# Editing a nanobody against a phosphopantetheine-binding protein

The surface this nanobody covered ran across short helices and the loops between them, mixing hydrophobic side chains with serines, acidic residues and an arginine. It belongs to a phosphopantetheine-binding protein from Streptomyces lincolnensis, and the sequence may represent just one domain.

Target: MDREFVEVVSSHLPFLNGRTLTASSSLRELGLDSMRSIDLLFALEDTFGASLPDEDLNDATFATAGSLWQALNAARTAAGAAGTAETAGSGT

Starting nanobody: DVQLQESGGGLVQAGGSLRLSCAASGSLFAFLQVGWWRQAPGKEREFVARITVRGRIYLADSVKGRFTISIDSAENTLALQMNRLKPEDTAVYYCFAEGVMEYWGQGTQVTVSS

Modelled complex:
Amino acid sequence: MDREFVEVVSSHLPFLNGRTLTASSSLRELGLDSMRSIDLLFALEDTFGASLPDEDLNDATFATAGSLWQALNAARTAAGAAGTAETAGSGT
Amino acid sequence: DVQLQESGGGLVQAGGSLRLSCAASGSLFAFLQVGWWRQAPGKEREFVARITVRGRIYLADSVKGRFTISIDSAENTLALQMNRLKPEDTAVYYCFAEGVMEYWGQGTQVTVSS
Repeated sequence: MDREFVEVVSSHLPFLNGRTLTASSSLRELGLDSMRSIDLLFALEDTFGASLPDEDLNDATFATAGSLWQALNAARTAAGAAGTAETAGSGT
Repeated sequence: DVQLQESGGGLVQAGGSLRLSCAASGSLFAFLQVGWWRQAPGKEREFVARITVRGRIYLADSVKGRFTISIDSAENTLALQMNRLKPEDTAVYYCFAEGVMEYWGQGTQVTVSS
């Protein structure tokens, strides 16, 4: 997982208590709640310049640090492709 | 933690309308999405409608043009307006909210008679 991603996620986890965040870490068990998950979503999207697609706005995406990173990184890759000003649509 | 309570279900004739409401113990805007699912006897739970945290609305194909989903922010309630009801809409309707976990209401029965 990206270092900057780990720093942003860790700042939203009140129960991390200096422990190492890993891909398998349960975000809910580390104190992520529904309001914090909204704040975290927008903080990550702002930090990485990407927006998660609506189909990824679900509890599975926010289950672990790894699942959240995979969704964010996929959205970041898609945003990078769109941001290169391709004349062909990136659609399906 | 979060509690959801449905109301407004009942018996209605085909072609009729019902409005379901879901009251939440916390802000409906604190969720990644909120919405409605339904389950007919002996069938799997089926998606009906949702609103995402970005305000986008998704409806199942089977209810498009007949059902409308909305949030009343002043009342902190999620609503499902169901028009032109059909017997195949007969089901228990569940309010749900998704954040870091799924939250479900107890369900409200909707029965559409022919």

All structures and binding effects here came from computation rather than measurement. Residues are numbered sequentially along each chain, without an antibody numbering scheme. Each variant was built on the baseline, the best design up to that point, and compared with it. Edits always refer to the binder.

## 1. L32F and R56N

L32F with R56N was predicted to be helpful, and became the baseline. In CDR1, the binder's leucine had touched target I38, L57, N58 and F62. Phenylalanine kept these and also reached S37 and L41. In CDR2, R56N traded a salt bridge to target D54 for a hydrogen bond. Fuller coverage of a largely hydrophobic patch may explain the gain, though the edits were not separated.

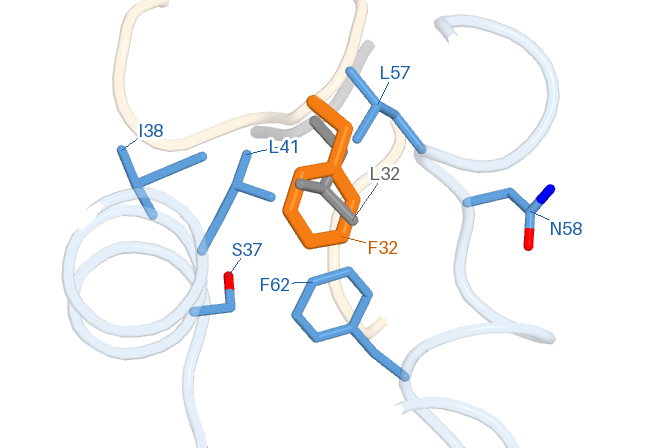
L32F beside target S37, I38, L41, L57, N58 and F62, with the old side chain gray, the new one orange and target residues blue. Here and below, any dashes link polar atoms that lie close in one sampled model; the text goes by what most predictions agree on, which may be fewer bonds.

## 2. V100S, M101Y and E102R

The CDR3 edits V100S, M101Y and E102R were predicted to be harmful, so the baseline stayed. Valine had rested against target L32 and D33, which serine only grazed. Tyrosine, like methionine, lay against target R28. Arginine removed a like-charge pairing with target D59 but hardly reached it. Lost packing at binder position 100 was a plausible cost.

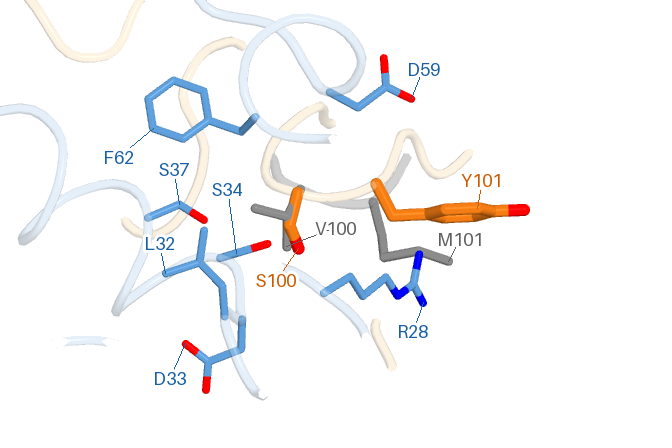
V100S and M101Y near target R28, L32 and D33.

## 3. R54T

R54T alone was predicted to be very harmful. This CDR2 arginine had formed salt bridges with target E45 and D54 and a hydrogen bond to the backbone of target L52. With threonine, no reliable binding pose emerged. A short, neutral side chain presumably could not span these acidic groups or offset their charge.

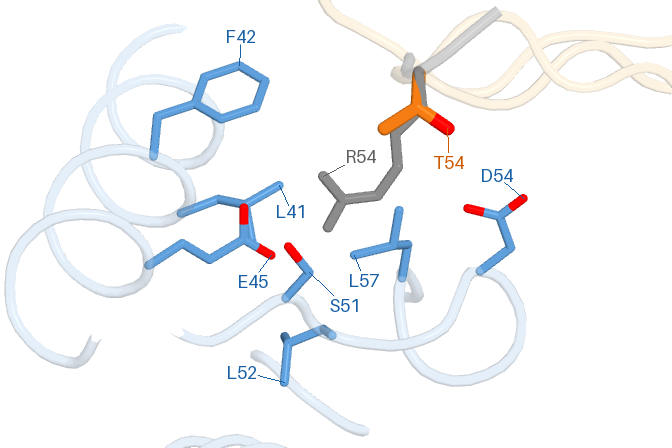
R54T laid onto the earlier pose, near target E45, L52 and D54.

## 4. A30N

A30N, in CDR1, was predicted to be helpful and was carried forward. Alanine and asparagine both sat against target S34 and M35, so the contacts did not explain the improvement.

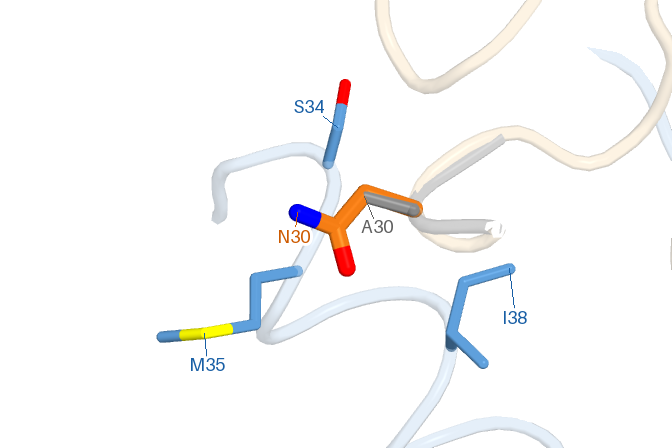
A30N beside target S34, M35 and I38.

## 5. F29D, F32Y and R54Y

Combining F29D, F32Y and R54Y was predicted to be very harmful, leaving the pose uncertain. Binder F29 had only brushed target I38, whereas F32 covered the hydrophobic patch and R54 engaged target E45 and D54. Given variant 3, losing that arginine may have been enough.

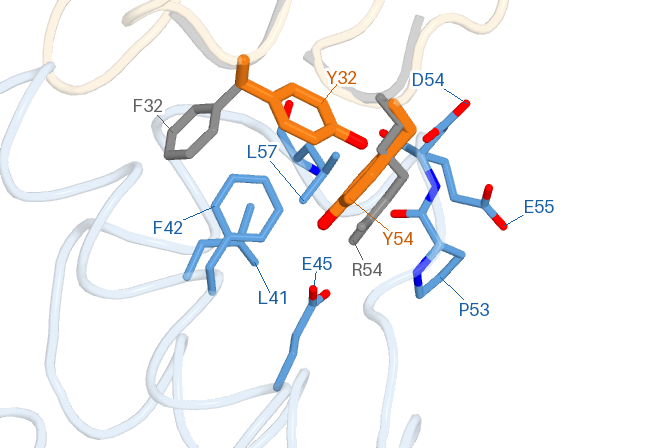
F32Y and R54Y laid onto the earlier pose, with target L41, E45, D54 and L57.

## 6. F32Y and V53L

The pair F32Y and V53L was predicted to be harmful. Tyrosine kept the ring's contacts and added a hydrogen bond to target S37. Leucine, in CDR2, extended from target I38 to F42 and L57. However, binder R54 lost its salt bridge to target D54, and binder Y58 stopped packing there. The added bulk may have unsettled those neighbors.

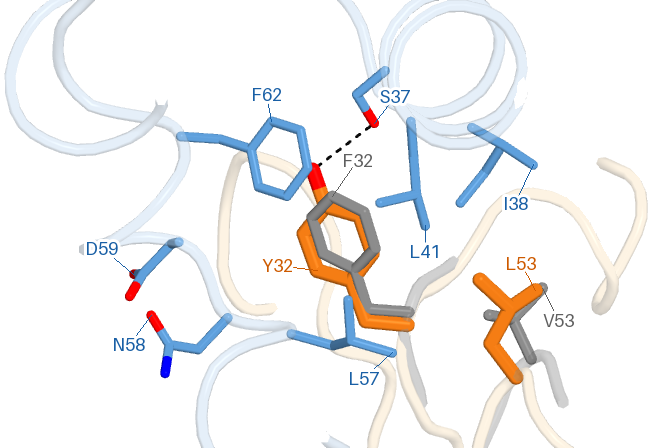
F32Y and V53L among target S37, I38, L57 and F62.

## 7. N56R, M101E and E102Y

Together, N56R, M101E and E102Y were predicted to be helpful, and this variant became the baseline. N56R restored the original salt bridge to target D54. Glutamate kept methionine's packing on target R28 and added a salt bridge. Tyrosine replaced an acid near target D59 with a side chain that packed and hydrogen-bonded there.

Binder V100 also gained contacts with target R28 and F62, while binder E98 drew away from target N58 and D59. Better charge matching was a likely reason for the gain, though no edit could be credited alone.

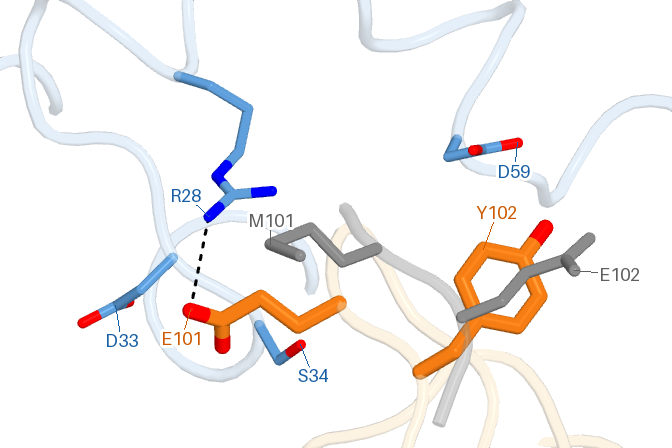
M101E and E102Y with target R28, D33, S34 and D59.

## 8. F29S

F29S was predicted to be harmless but no improvement, so the baseline kept its phenylalanine. Both side chains merely skimmed target I38, suggesting that this CDR1 ring contributed little to the interface.

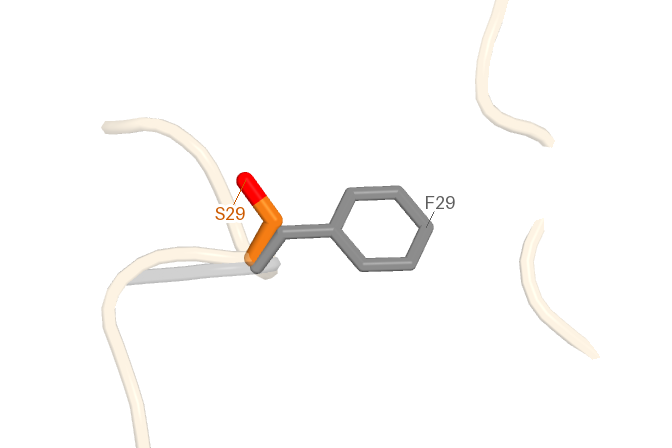
F29S, with no target residue close enough to be drawn.

## 9. F29S, F32L and E98S

With F32L and E98S added, F29S formed a set predicted to be very harmful. Leucine lost the ring's contacts with target S37 and I38. Binder S98 gained a hydrogen bond to the backbone of target D59, but binder Y102 lost its bond to that residue. Since F29S alone had been neutral, suspicion fell on the other edits.

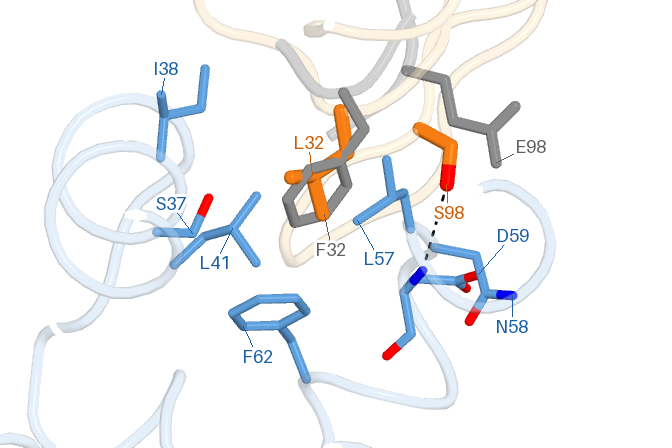
F32L and E98S near target S37, I38, L57, N58 and D59.

## 10. F29Y, F31V and Y58A

F29Y, F31V and Y58A were predicted to be very harmful as a group, and gave no dependable pose. Binder F29 had been peripheral, but F31 had rested on target S34, and Y58 had packed and hydrogen-bonded against target D54. Shrinking those two aromatics probably removed useful support.

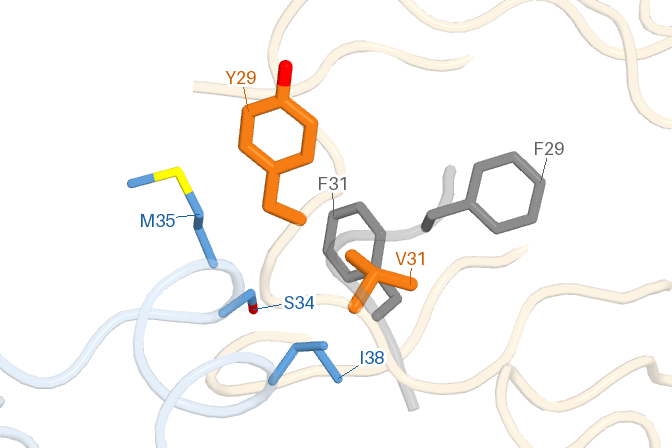
F29Y and F31V laid onto the earlier pose, near target S34, M35 and I38.

## 11. F32H

On its own, F32H was predicted to be very harmful. Phenylalanine had lain against target S37, I38, L57, N58 and F62, while histidine yielded no trustworthy pose. Aromaticity was evidently not enough: a smaller, more polar ring likely suited this greasy patch poorly.

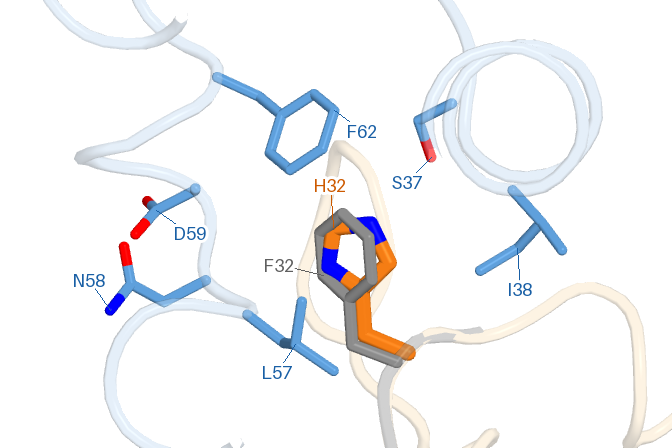
F32H laid onto the earlier pose, among target I38, L57 and F62.

## 12. N30R, Y58E and E101V

The combination of N30R, Y58E and E101V was predicted to be very harmful, with no convincing pose. N30R put a long, charged side chain by target M35. Y58E replaced a hydrogen-bonding partner of target D54 with a potentially repelling acid, and E101V removed the charge that paired with target R28. Any of these could have contributed.

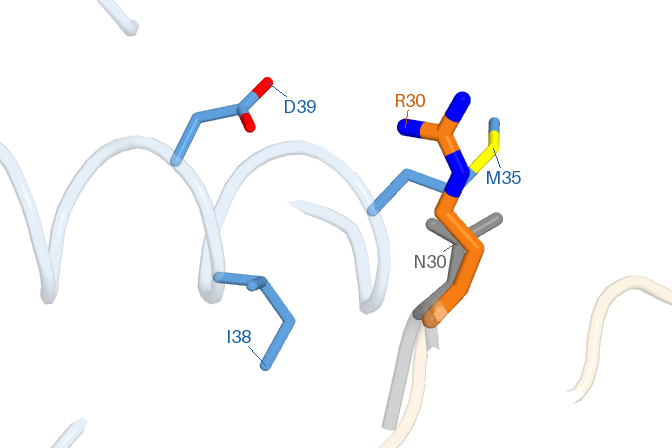
N30R near target M35, I38 and D39.

## 13. N30L and E101H

Pairing N30L with E101H was predicted to be very harmful. Leucine kept the contact with target M35 and added S34. Histidine still packed on target R28, but a hydrogen bond replaced the salt bridge, and binder Y102 lost its hydrogen bond to target D59. Weaker polar pairing along CDR3 may have outweighed the extra packing.

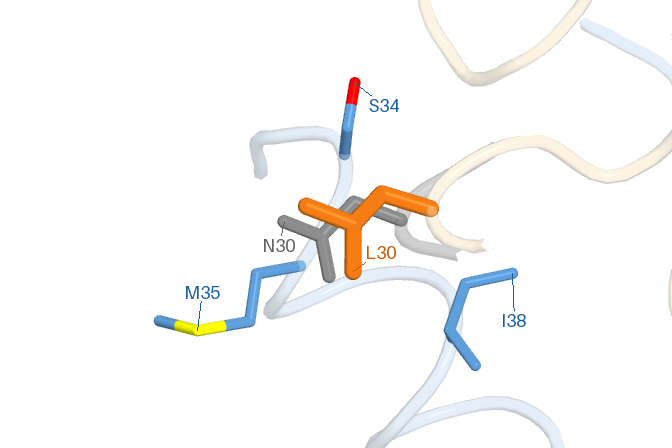
N30L beside target S34, M35 and I38.

## 14. F32V, Y58A and V100D

F32V, Y58A and V100D together were predicted to be very harmful, and the pose became unreliable. The first two removed rings from the hydrophobic patch and from target D54. V100D put an acid where valine had nestled against target R28, L32, D33 and F62, plausibly a poor fit beside hydrophobic residues and another aspartate.

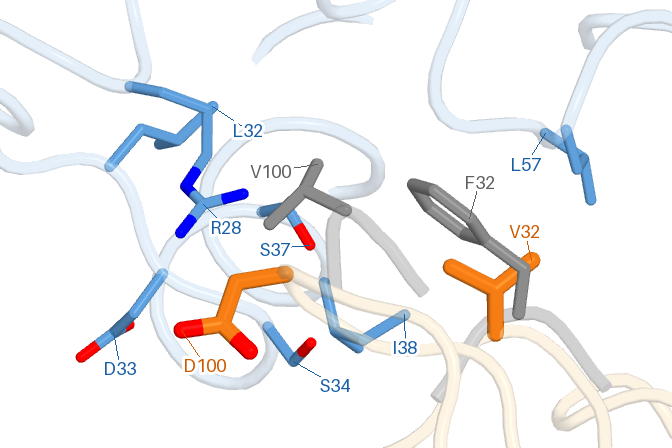
V100D and F32V laid onto the earlier pose, with target R28, L32, D33 and I38.

## 15. R54Y and V100M

R54Y plus V100M was predicted to be very harmful, and the binder shifted position. Tyrosine leaned on target L41 and L57 in place of arginine's salt bridges and backbone hydrogen bond. Methionine gave up valine's contacts and only grazed target D33. The new hydrophobic packing apparently could not compensate.

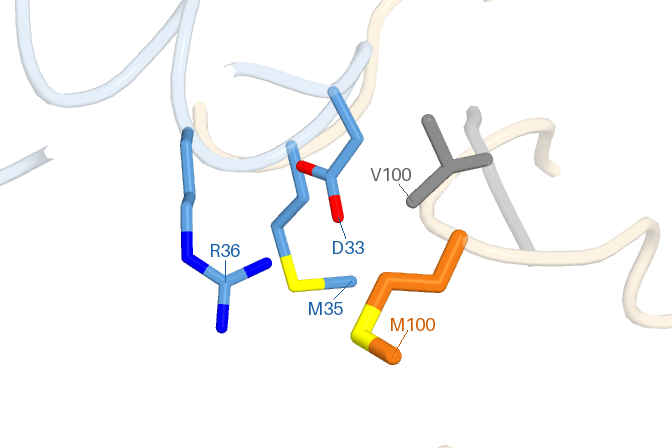
V100M with the old binder laid onto the new pose, near target D33, M35 and R36.

## 16. G99I and Y102R

In CDR3, G99I with Y102R was predicted to be very harmful, and no credible pose remained. Glycine had lightly touched target S34 and D59, and isoleucine may have crowded or reshaped the loop. Arginine offered an opposite charge to target D59, but removed the tyrosine that had packed and hydrogen-bonded there.

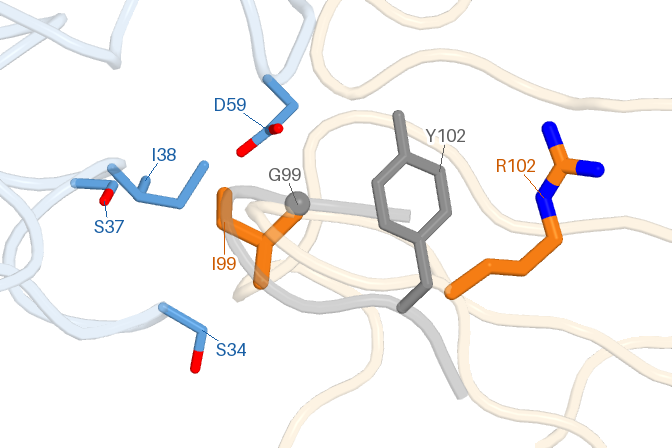
G99I and Y102R near target S34, S37, I38 and D59.

## 17. E98D

The conservative edit E98D was predicted to be very harmful. Glutamate had scarcely touched target N58, and aspartate only skimmed L57, N58 and D59. Yet binder Y102 lost its hold on target D59, and binder V100 left target F62. The shorter acid may have acted indirectly, by changing how CDR3 sat.

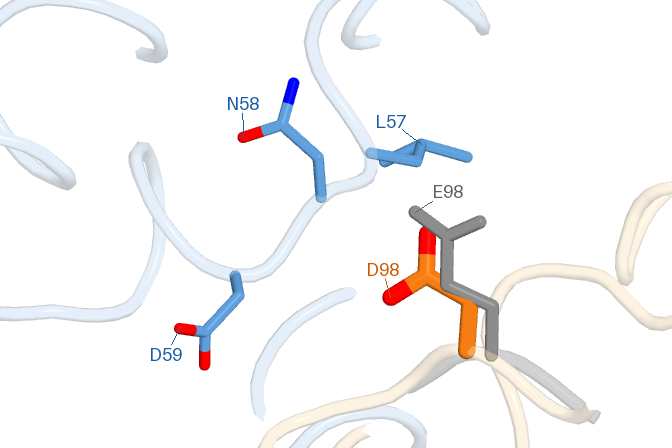
E98D beside target L57, N58 and D59.

## 18. F31W and F32I

The neighboring edits F31W and F32I were predicted to be very harmful, leaving no well-defined pose. One enlarged the ring against target S34, and the other put a branched side chain on the hydrophobic patch. Crowding, lost coverage or both could have been responsible.

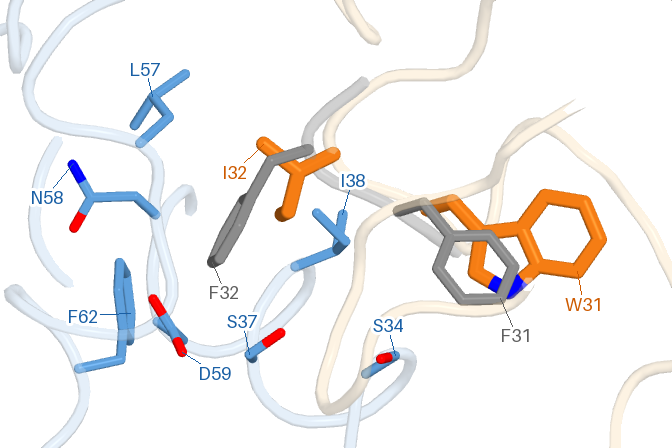
F32I and F31W laid onto the earlier pose, near target S34, I38, L57 and F62.

## 19. F32Y and E101D

F32Y alongside E101D was predicted to be very harmful. Tyrosine again added a hydrogen bond to target S37. Aspartate kept the salt bridge to target R28 but lost the packing. Binder V100 and Y102 lost their hydrogen bonds, and binder E98 came close to the like-charged target D59. The shorter side chain may have pulled CDR3 out of place, though tyrosine's share was unresolved.

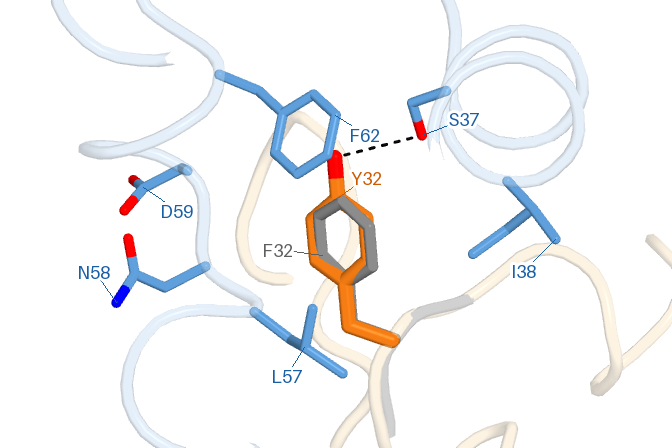
F32Y among target S37, I38, L57, N58 and F62.

## What this target wants

The best design was variant 7, which differed from the start by A30N, L32F, M101E and E102Y. It was predicted to bind far better than the starting nanobody, with a confidently modelled interface.

Final nanobody: DVQLQESGGGLVQAGGSLRLSCAASGSLFNFFQVGWWRQAPGKEREFVARITVRGRIYLADSVKGRFTISIDSAENTLALQMNRLKPEDTAVYYCFAEGVEYYWGQGTQVTVSS

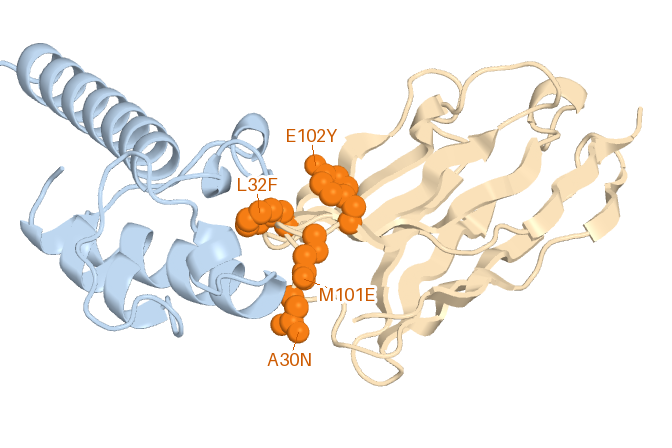
The final complex, with the target pale blue, the binder pale orange and side chains that differ from the start shown as orange spheres.

In CDR1, the predictions favored phenylalanine at binder position 32, covering target I38, L57 and F62. Histidine was harmful there alone, and smaller aliphatic residues or tyrosine fared worse in combinations. Asparagine was preferred to alanine at binder position 30, while position 29 tolerated serine.

In CDR2, they favored a long, positive side chain, arginine, at binder position 54, bridging target E45 and D54. Binder R56 and Y58 also engaged target D54, though neither was tested alone.

In CDR3, they favored compact, hydrophobic V100, glutamate at 101 against target R28, and tyrosine at 102 against target D59, on evidence from combined edits. The changes to avoid were removing the binder's R54, making its position 32 smaller or more polar, and shortening its E98, which mattered despite hardly touching the target.